Stepwise changes to a minibinder against a blue light sensor protein

The target is the blue light sensor protein of Roseomonas genomospecies 6.

Target sequence: MKWDGDEKGRDMFLCQAAYFSTPEAIDEAVIRDILAKSEEKNARLHITGALSYNGQRFMQVLEGERAALSRLIIEIANDARHKNFTLLGFHPIDERLFSSWSMTYIAPDALSEYIVSRYSVNSTMMPEAMTYESVVGALRSLCS

Starting binder sequence: QSPEDMTPDERRLASAKMGMMQAAGFVKMTPRMKELHDKVMAAKTLEEGRKYRDQWLEELDKR

Co-folded model of the target and the binder:
């Protein structure tokens, strides 16, 4: 077993978090670094969730062990690659809602309006006007 | 398939796809870059995903 006594004493709660933000244009060196590091980090940490990008905003749900997820959320919030980071919630859960990473790109004219309208006041994803549960529900439905 | 059921390379591929998705959100993509991005998302092996990611980076360098 790779765990030892110190690691065994860590927080074992499974948590879920959701946020939205607006991507910033960034230099190519940073993009290259993201791609070079992405392959290993989330795989090792057993992070699951969903990411939506509608051409203007990121909206993301993340699930994982509480301490690892906390560090990841702080990293994302401090990341210069986006602005207006807004945490919608962070709390313990009993089971994962997402079995793996999934992506939904929601183009302005190509989306499942039925699913989005069930969770938003209009036919677009507007996380600033949605509850935490509505954002998670919409992303879960769009990724099914 | 849950993370517990995936091989190490399958988990790496899934994570690489998320990284590509995030990176794509920070740039305006040419039509060729969008095509390559879609090929990364459709990749079934880590080797295939890495191939199209590297091509995407080449196109980014040309901009």
């Amino acid at each position: 077993m790779k765990w030892d006594g110190d690691e065994k004493g860590r927080d074992m709660f499974l948590c879920q978090a959701a946020y939205f933000s607006t991507p910033e244009a960034i230099d190519e060196a940073v993009i290259r670094d993201i791609l070079a590091k992405s392959e290993e980090k989330n795989a090792r940490l057993h992070i699951t969730g969903a990411l939506s990008y509608n051409g203007q905003r990121f909206m993301q749900v993340l699930e994982g062990e509480r301490a690892a997820l906390s560090r990841l959320i702080i990293e994302i919030a401090n990341d210069a690659r986006h602005k207006n980071f807004t945490l919608l919630g962070f709390h313990p859960i009993d089971e994962r809602l997402f079995s793996s990473w999934s992506m939904t790109y929601i183009a302005p004219d190509a989306l499942s309006e039925y699913i989005v309208s069930r969770y938003s006041v209009n036919s677009t994803m507007m996380p600033e006007a949605m509850t935490y549960e509505s954002v998670v529900g919409a992303l879960r439905s769009l990724c099914s | 398939q849950s993370p517990e059921d995936m091989t190490p390379d399958e988990r790496r591929l899934a994570s690489a796809k998320m990284g590509m998705m995030q990176a794509a959100g920070f740039v305006k993509m040419t039509p060729r870059m969008k095509e390559l991005h879609d090929k990364v998302m459709a990749a079934k092996t880590l080797e295939e995903g890495r191939k199209y990611r590297d091509q995407w980076l080449e196109e980014l360098d040309k901009r």

All structures and binding effects are computed predictions, not measurements.

1. R12K+Q22E+G25A alters helix 1 of the starting binder, where Arg12 contacts target Glu39 and Glu40, Gln22 grazes target Leu51 and Phe58, and Gly25 grazes target Pro23, Tyr53 and Phe58. The variant is predicted to bind the target better and becomes the template, the best design so far, on which further changes are made. Lys12 keeps the salt bridge to target Glu40, Ala25 meets target Tyr105, and Glu22 rests on target Ile34 while pairing with Arg44 and Arg81. Charge complementarity plausibly helps, although no change is isolated.

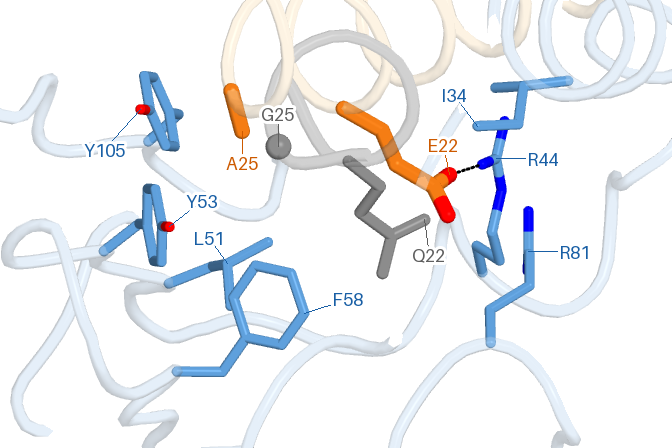
Q22E and G25A, with old side chains gray, new ones orange and target residues, including Arg44, Arg81 and Tyr105, blue. In every panel, a dashed line is a polar contact in that particular model; the text goes by what most predictions agree on, which may be fewer bonds.

2. L46H replaces a leucine in binder helix 3 that only brushes target Glu39. With L46H, the modelled complex seems far more loosely bound, and the template is unchanged. No reliable binding pose emerges. So marginal a contact does not explain this; the leucine may instead support the binder's own fold.

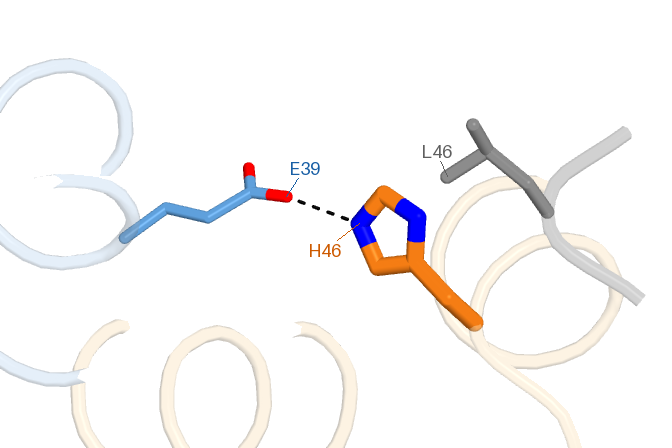
L46H beside target Glu39.

3. E4K+S15T+E22Q changes three polar binder residues. Glu4, in the N-terminal loop, hydrogen-bonds to target His46, Ser15 in helix 1 does so to target Asn42, and Glu22 pairs with target Arg44 and Arg81. Our model suggests that the combination greatly hinders recognition of the target, and it is discarded. The binder cannot be placed with confidence. Loss of the Glu22 salt bridges is one possible cause.

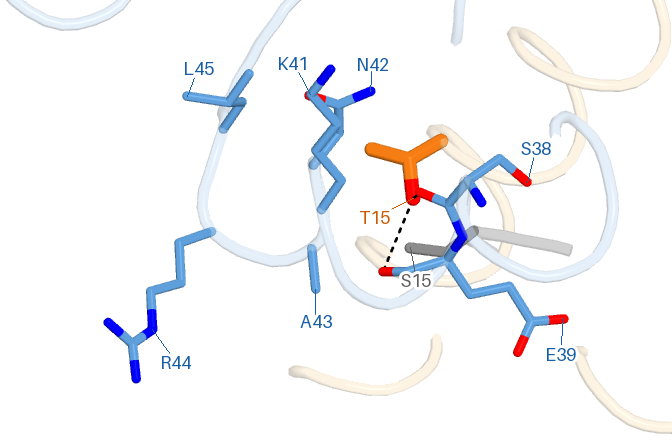
S15T beside the target segment from Ser38 to Leu45.

4. S15E+L57F replaces binder Ser15, which contacts target Glu39 and Asn42, and Leu57 of helix 3, which lies against target Arg32 and Leu35. As a result, much predicted affinity is lost, and the template stands. The binding geometry is uncertain. Glu15 might be repelled by target Glu39, or Phe57 might be too bulky.

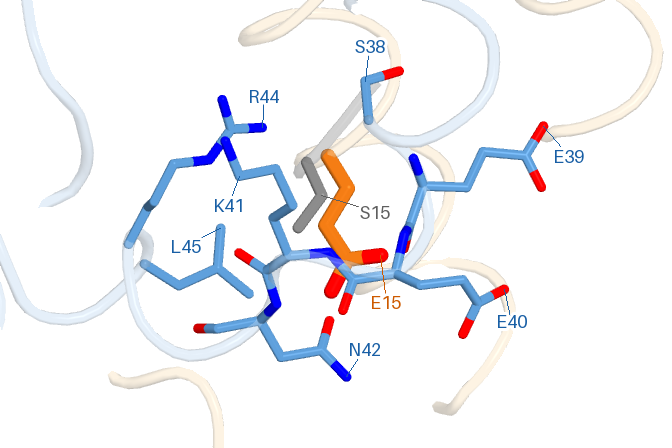
S15E, with the variant laid onto the earlier design's pose, near target Glu39, Glu40 and Asn42.

5. P3E+E22L changes binder Pro3, a loop residue resting on target Leu45 and His46, and Glu22, the partner of target Arg44 and Arg81. The variant is expected to bind the target far worse and is dropped. No dependable pose is found. Leucine cannot balance the arginines' charge, although losing the proline may also matter.

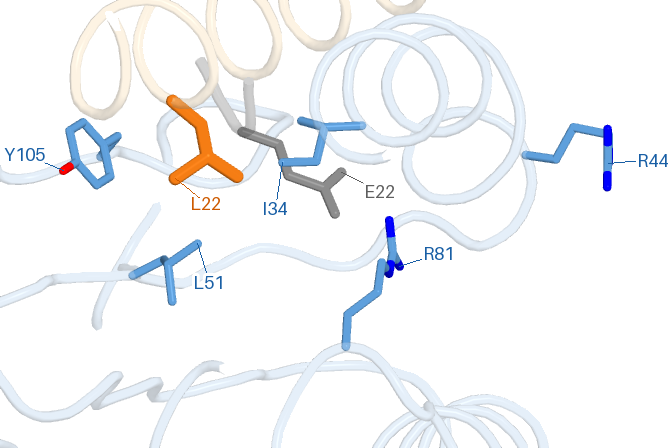
E22L among target Ile34, Arg44, Leu51, Arg81 and Tyr105.

6. M18W enlarges a residue in binder helix 1 that touches target Arg44 and Leu45. With M18W, the computed complex seems more tightly bound, and this variant becomes the template. Trp18 retains target Arg44 and exchanges Leu45 for Ile47, Leu72 and Met103. The broad indole ring probably fills this largely hydrophobic site better than methionine does. Nearby, binder Ser15 shifts its hydrogen bonding from target Asn42 to the backbone of Ser38 and Lys41.

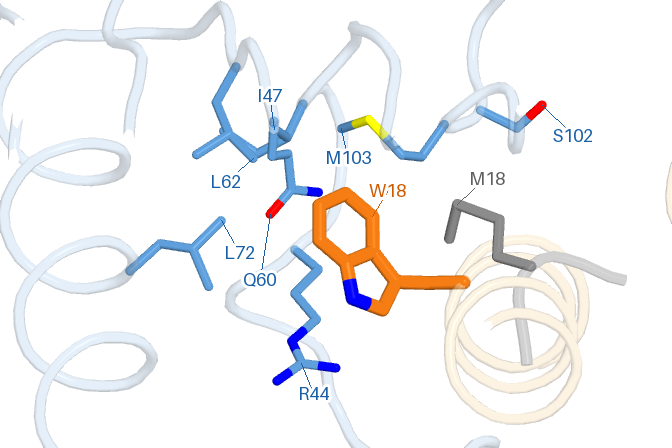
M18W with target residues including Arg44, Ile47, Leu72 and Met103.

7. F26I removes an aromatic ring in binder helix 1 that sits against target Ile26, Phe58 and Arg81. Our model suggests that F26I strongly hinders recognition, so the phenylalanine stays. The new isoleucine touches target Pro23, Ile26 and Ile31 but no longer Phe58 or Arg81. A flat ring likely suits these aromatic and guanidinium groups in a way that a branched aliphatic chain cannot.

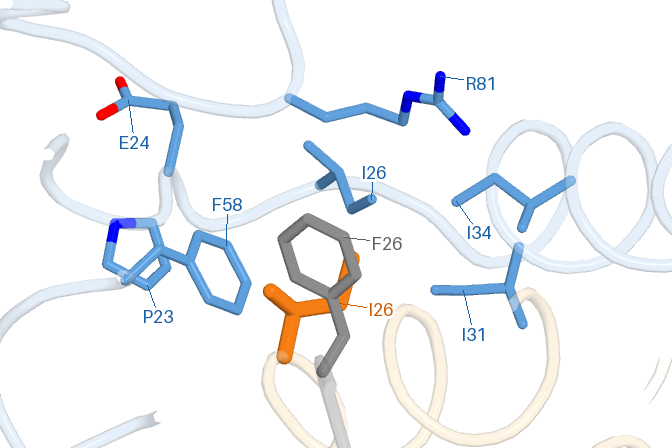
F26I with target residues including Pro23, Ile26, Ile31, Phe58 and Arg81.

8. L60P replaces a leucine in binder helix 3 that contacts target Glu28 and Ile31. As a result of L60P, computed affinity falls sharply, and the change is not kept. The complex has no well-defined arrangement. Proline lacks the backbone amide hydrogen used in helical bonding and probably distorts the end of the helix.

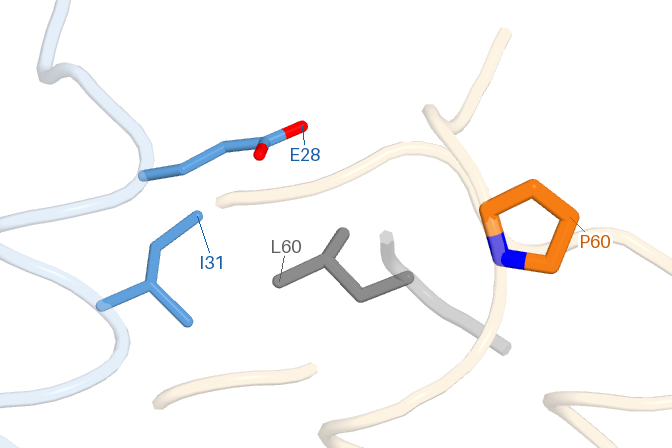
L60P, with the variant laid onto the earlier design's pose, beside target Glu28 and Ile31.

9. A14S+E22D+L60I alters binder Ala14 in helix 1, which skims target Leu45; Glu22, which contacts target Ile34, Arg44 and Arg81; and Leu60, which meets target Glu28 and Ile31. The variant is predicted to bind far worse and is set aside. Ser14 remains peripheral and Ile60 keeps the same partners, while Asp22 holds both salt bridges but loses target Ile34. Length may therefore matter alongside charge at position 22, though the other changes could contribute.

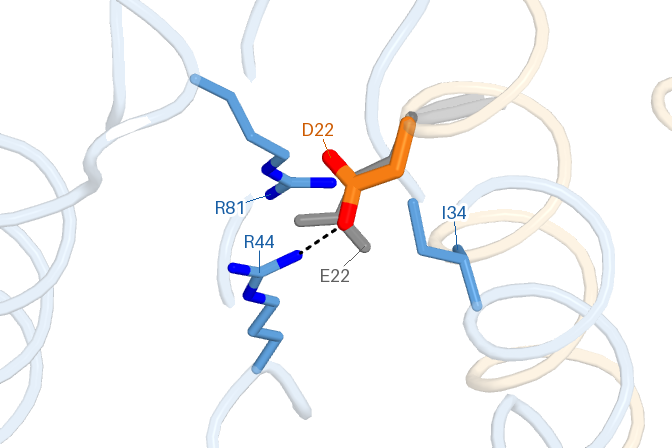
E22D with target Ile34, Arg44 and Arg81.

10. K12R+S15D+R50F changes three binder residues around target Glu39: Lys12 and Ser15 lie against it, and Arg50 of helix 3 forms a salt bridge with it. With these changes, the modelled complex seems much more loosely bound, and the template is retained. No trustworthy pose results. Removing a positive charge and adding a negative one probably suits this acidic patch poorly.

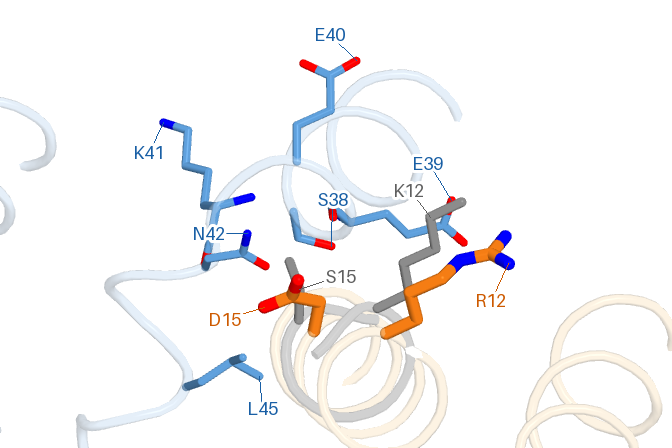
S15D and K12R near target residues including Ser38, Glu39 and Glu40.

11. P3H+L57V replaces binder Pro3, which contacts target Leu45 and His46, and Leu57, which contacts target Arg32 and Leu35. Our model suggests that the pair has little effect on recognition, and the template stays as it is. His3 merely grazes target Trp101, and Val57 keeps only target Arg32. The lost contacts appear dispensable, unless the two changes offset each other.

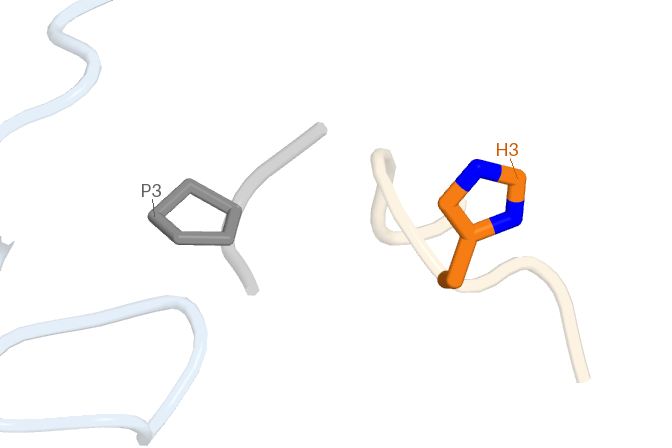
P3H, with the old binder laid onto the new pose and no target residue close enough to be drawn.

12. Q1D places an acid at the binder's N terminus, where Gln1 lightly touches target Trp101. As a result of Q1D, predicted affinity toward the target is reduced, and Gln1 is kept. Asp1 makes the same faint contact, so there is no clear local explanation. Elsewhere, binder Pro3 and Arg11 leave target Leu45 while binder Lys12 gains a salt bridge to target Glu40, suggesting a shift in how the binder sits.

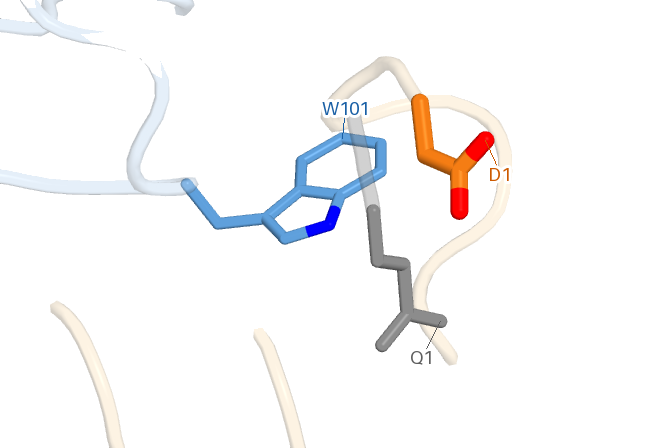
Q1D near target Trp101, with the old binder laid onto the new pose.

13. W18M+L57F exchanges binder Trp18, which contacts target Arg44, Ile47, Leu72 and Met103, and Leu57, which contacts target Arg32 and Leu35. The variant is expected to bind far worse and is not carried forward. It cannot be positioned reliably. Its only difference from the step 1 design, which has a defined pose, is L57F, so Phe57 appears disruptive in that background, perhaps through crowding. This could also account for step 4.

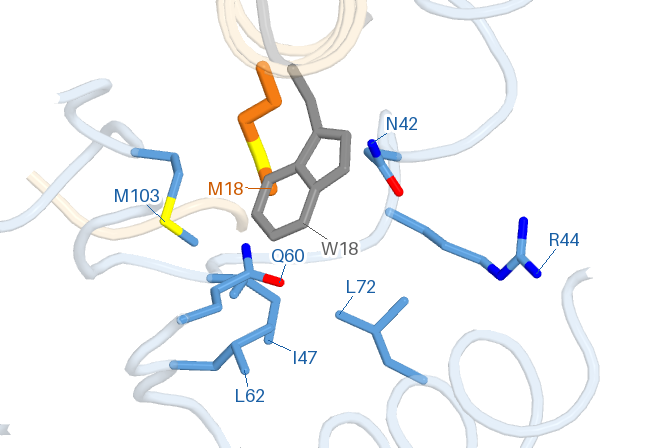
W18M with target residues including Arg44, Ile47, Leu72 and Met103.

14. S15G+L60F changes binder Ser15, which hydrogen-bonds to the backbone of target Ser38 and Lys41, and Leu60, which rests on target Glu28 and Ile31. With S15G+L60F, the computed complex seems more tightly bound, and both changes enter the template. Gly15 just brushes target Ser38 and Glu39, while Phe60 keeps the leucine's partners. The serine's hydrogen bonds are apparently not essential. Glycine may ease a close approach, or the ring may cover target Ile31 more fully; the effects are not separated.

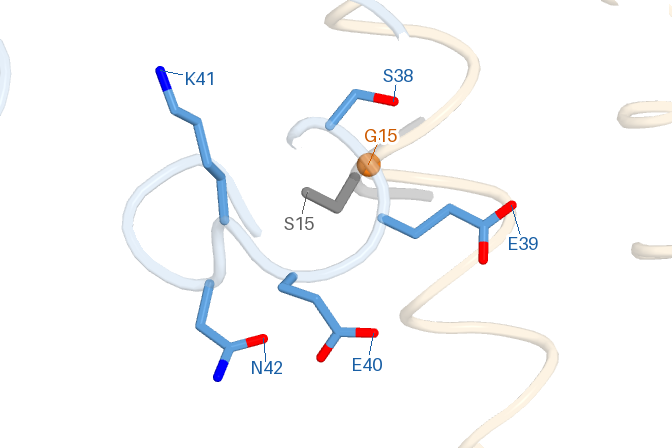
S15G beside the target segment from Ser38 to Asn42.

15. A24K lengthens a residue in binder helix 1 that lies against target Tyr105. Our model suggests that A24K hinders recognition of the target, and Ala24 remains. Lys24 still touches the tyrosine, but Lys34 of binder helix 2 loses its salt bridge to target Asp109. The added positive charge or bulk may displace that lysine.

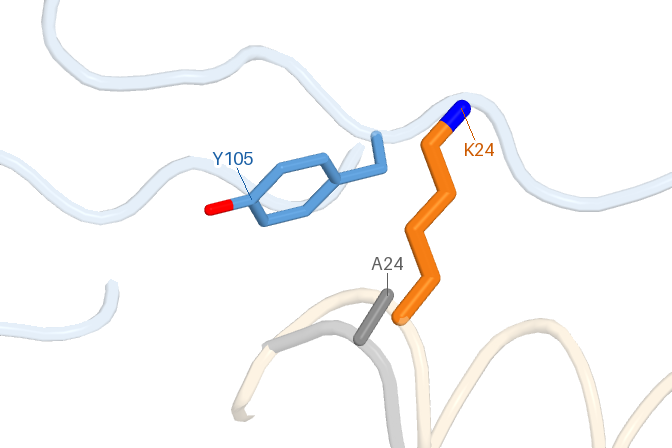
A24K beside target Tyr105.

16. W18R+F26W+F60D replaces three binder aromatics: Trp18 at the site lined by target Ile47, Leu72 and Met103, Phe26 against target Ile26, Phe58 and Arg81, and Phe60 against target Glu28 and Ile31. As a result, much of the modelled affinity is lost, and the template stands. No credible pose is obtained. Arg18 would bring charge into a hydrophobic site, Trp26 might not fit, and Asp60 would face target Glu28; any could be responsible.

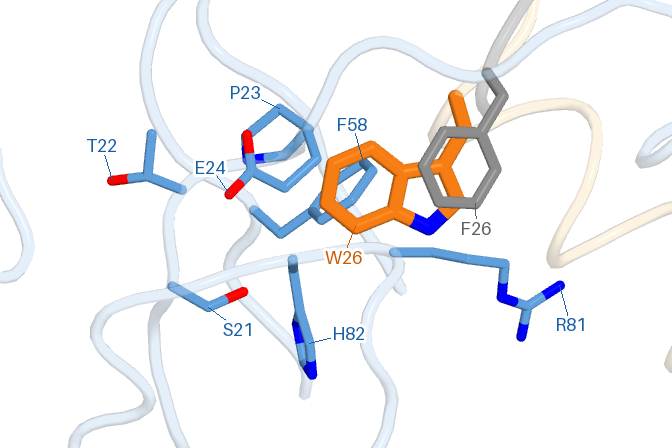
F26W, with the variant laid onto the earlier design's pose, near target residues including Pro23, Phe58 and Arg81.

17. S2N+E22D+L57F alters binder Ser2, a loop residue without persistent target contact; Glu22, which contacts target Ile34 and Arg81; and Leu57, now only skimming target Arg32 and Leu35. The variant is predicted to bind far worse and is discarded. Its placement is unresolved. Both the shorter acid and the bulkier Phe57 are plausible causes, consistent with steps 9 and 13.

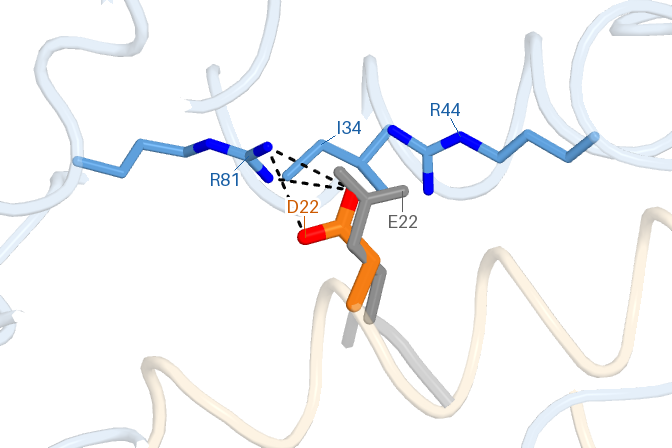
E22D beside target Ile34, Arg44 and Arg81.

18. E22M+A25S changes binder Glu22, which pairs with target Arg81 but also lies near the like-charged Asp79, and Ala25, which nestles against target Phe58 and Tyr105. With E22M+A25S, the modelled complex seems far more loosely bound, and neither change is kept. Met22 only grazes target Ile34 and Leu51, and Ser25 retains target Phe58 but loses Tyr105. The missing salt bridge, a hydroxyl on an aromatic surface, or both may explain the result.

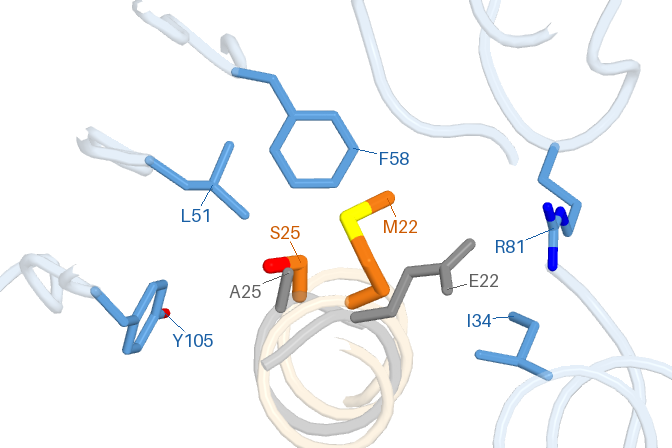
A25S and E22M with target Ile34, Leu51, Phe58, Arg81 and Tyr105.

The best design is the template from step 14. It carries R12K+S15G+M18W+Q22E+G25A+L60F, has a confidently modelled interface and is predicted to bind far better than the starting binder.

Final binder sequence: QSPEDMTPDERKLAGAKWGMMEAAAFVKMTPRMKELHDKVMAAKTLEEGRKYRDQWLEEFDKR

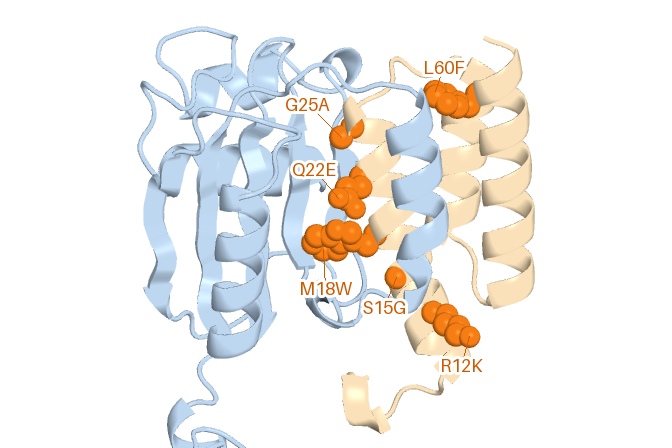
The final complex, with the target pale blue, the binder pale orange and side chains that differ from the start as orange spheres.

The predictions favor a binder whose helix 1 presents two aromatic residues with an acid between them. Position 18 prefers tryptophan, against target Ile47, Leu72 and Met103, and position 26 prefers phenylalanine, against target Phe58 and Arg81; single changes support both. Position 22 appears to need glutamate, which reaches target Ile34 and Arg81, although it is only varied alongside other changes. Small residues at binder positions 15, 24 and 25 accompany these anchors.

On helix 3, the favored design covers target Ile31 and Leu35 with a hydrophobic surface that includes binder Trp56 and Phe60. Complementary charges complete the interface: binder Lys12, Arg50 and Arg53 face target Glu39 and Glu40, binder Lys34 pairs with target Asp109, and binder Asp61 with target Arg32.

In the binder, the predictions disfavor isoleucine at 26, proline at 60, phenylalanine at 57 and lysine at 24, as well as histidine at 46 and aspartate at 1, although these last two positions make little target contact. Less certainly, they also argue against an acid at 15 and a shorter or uncharged side chain at 22.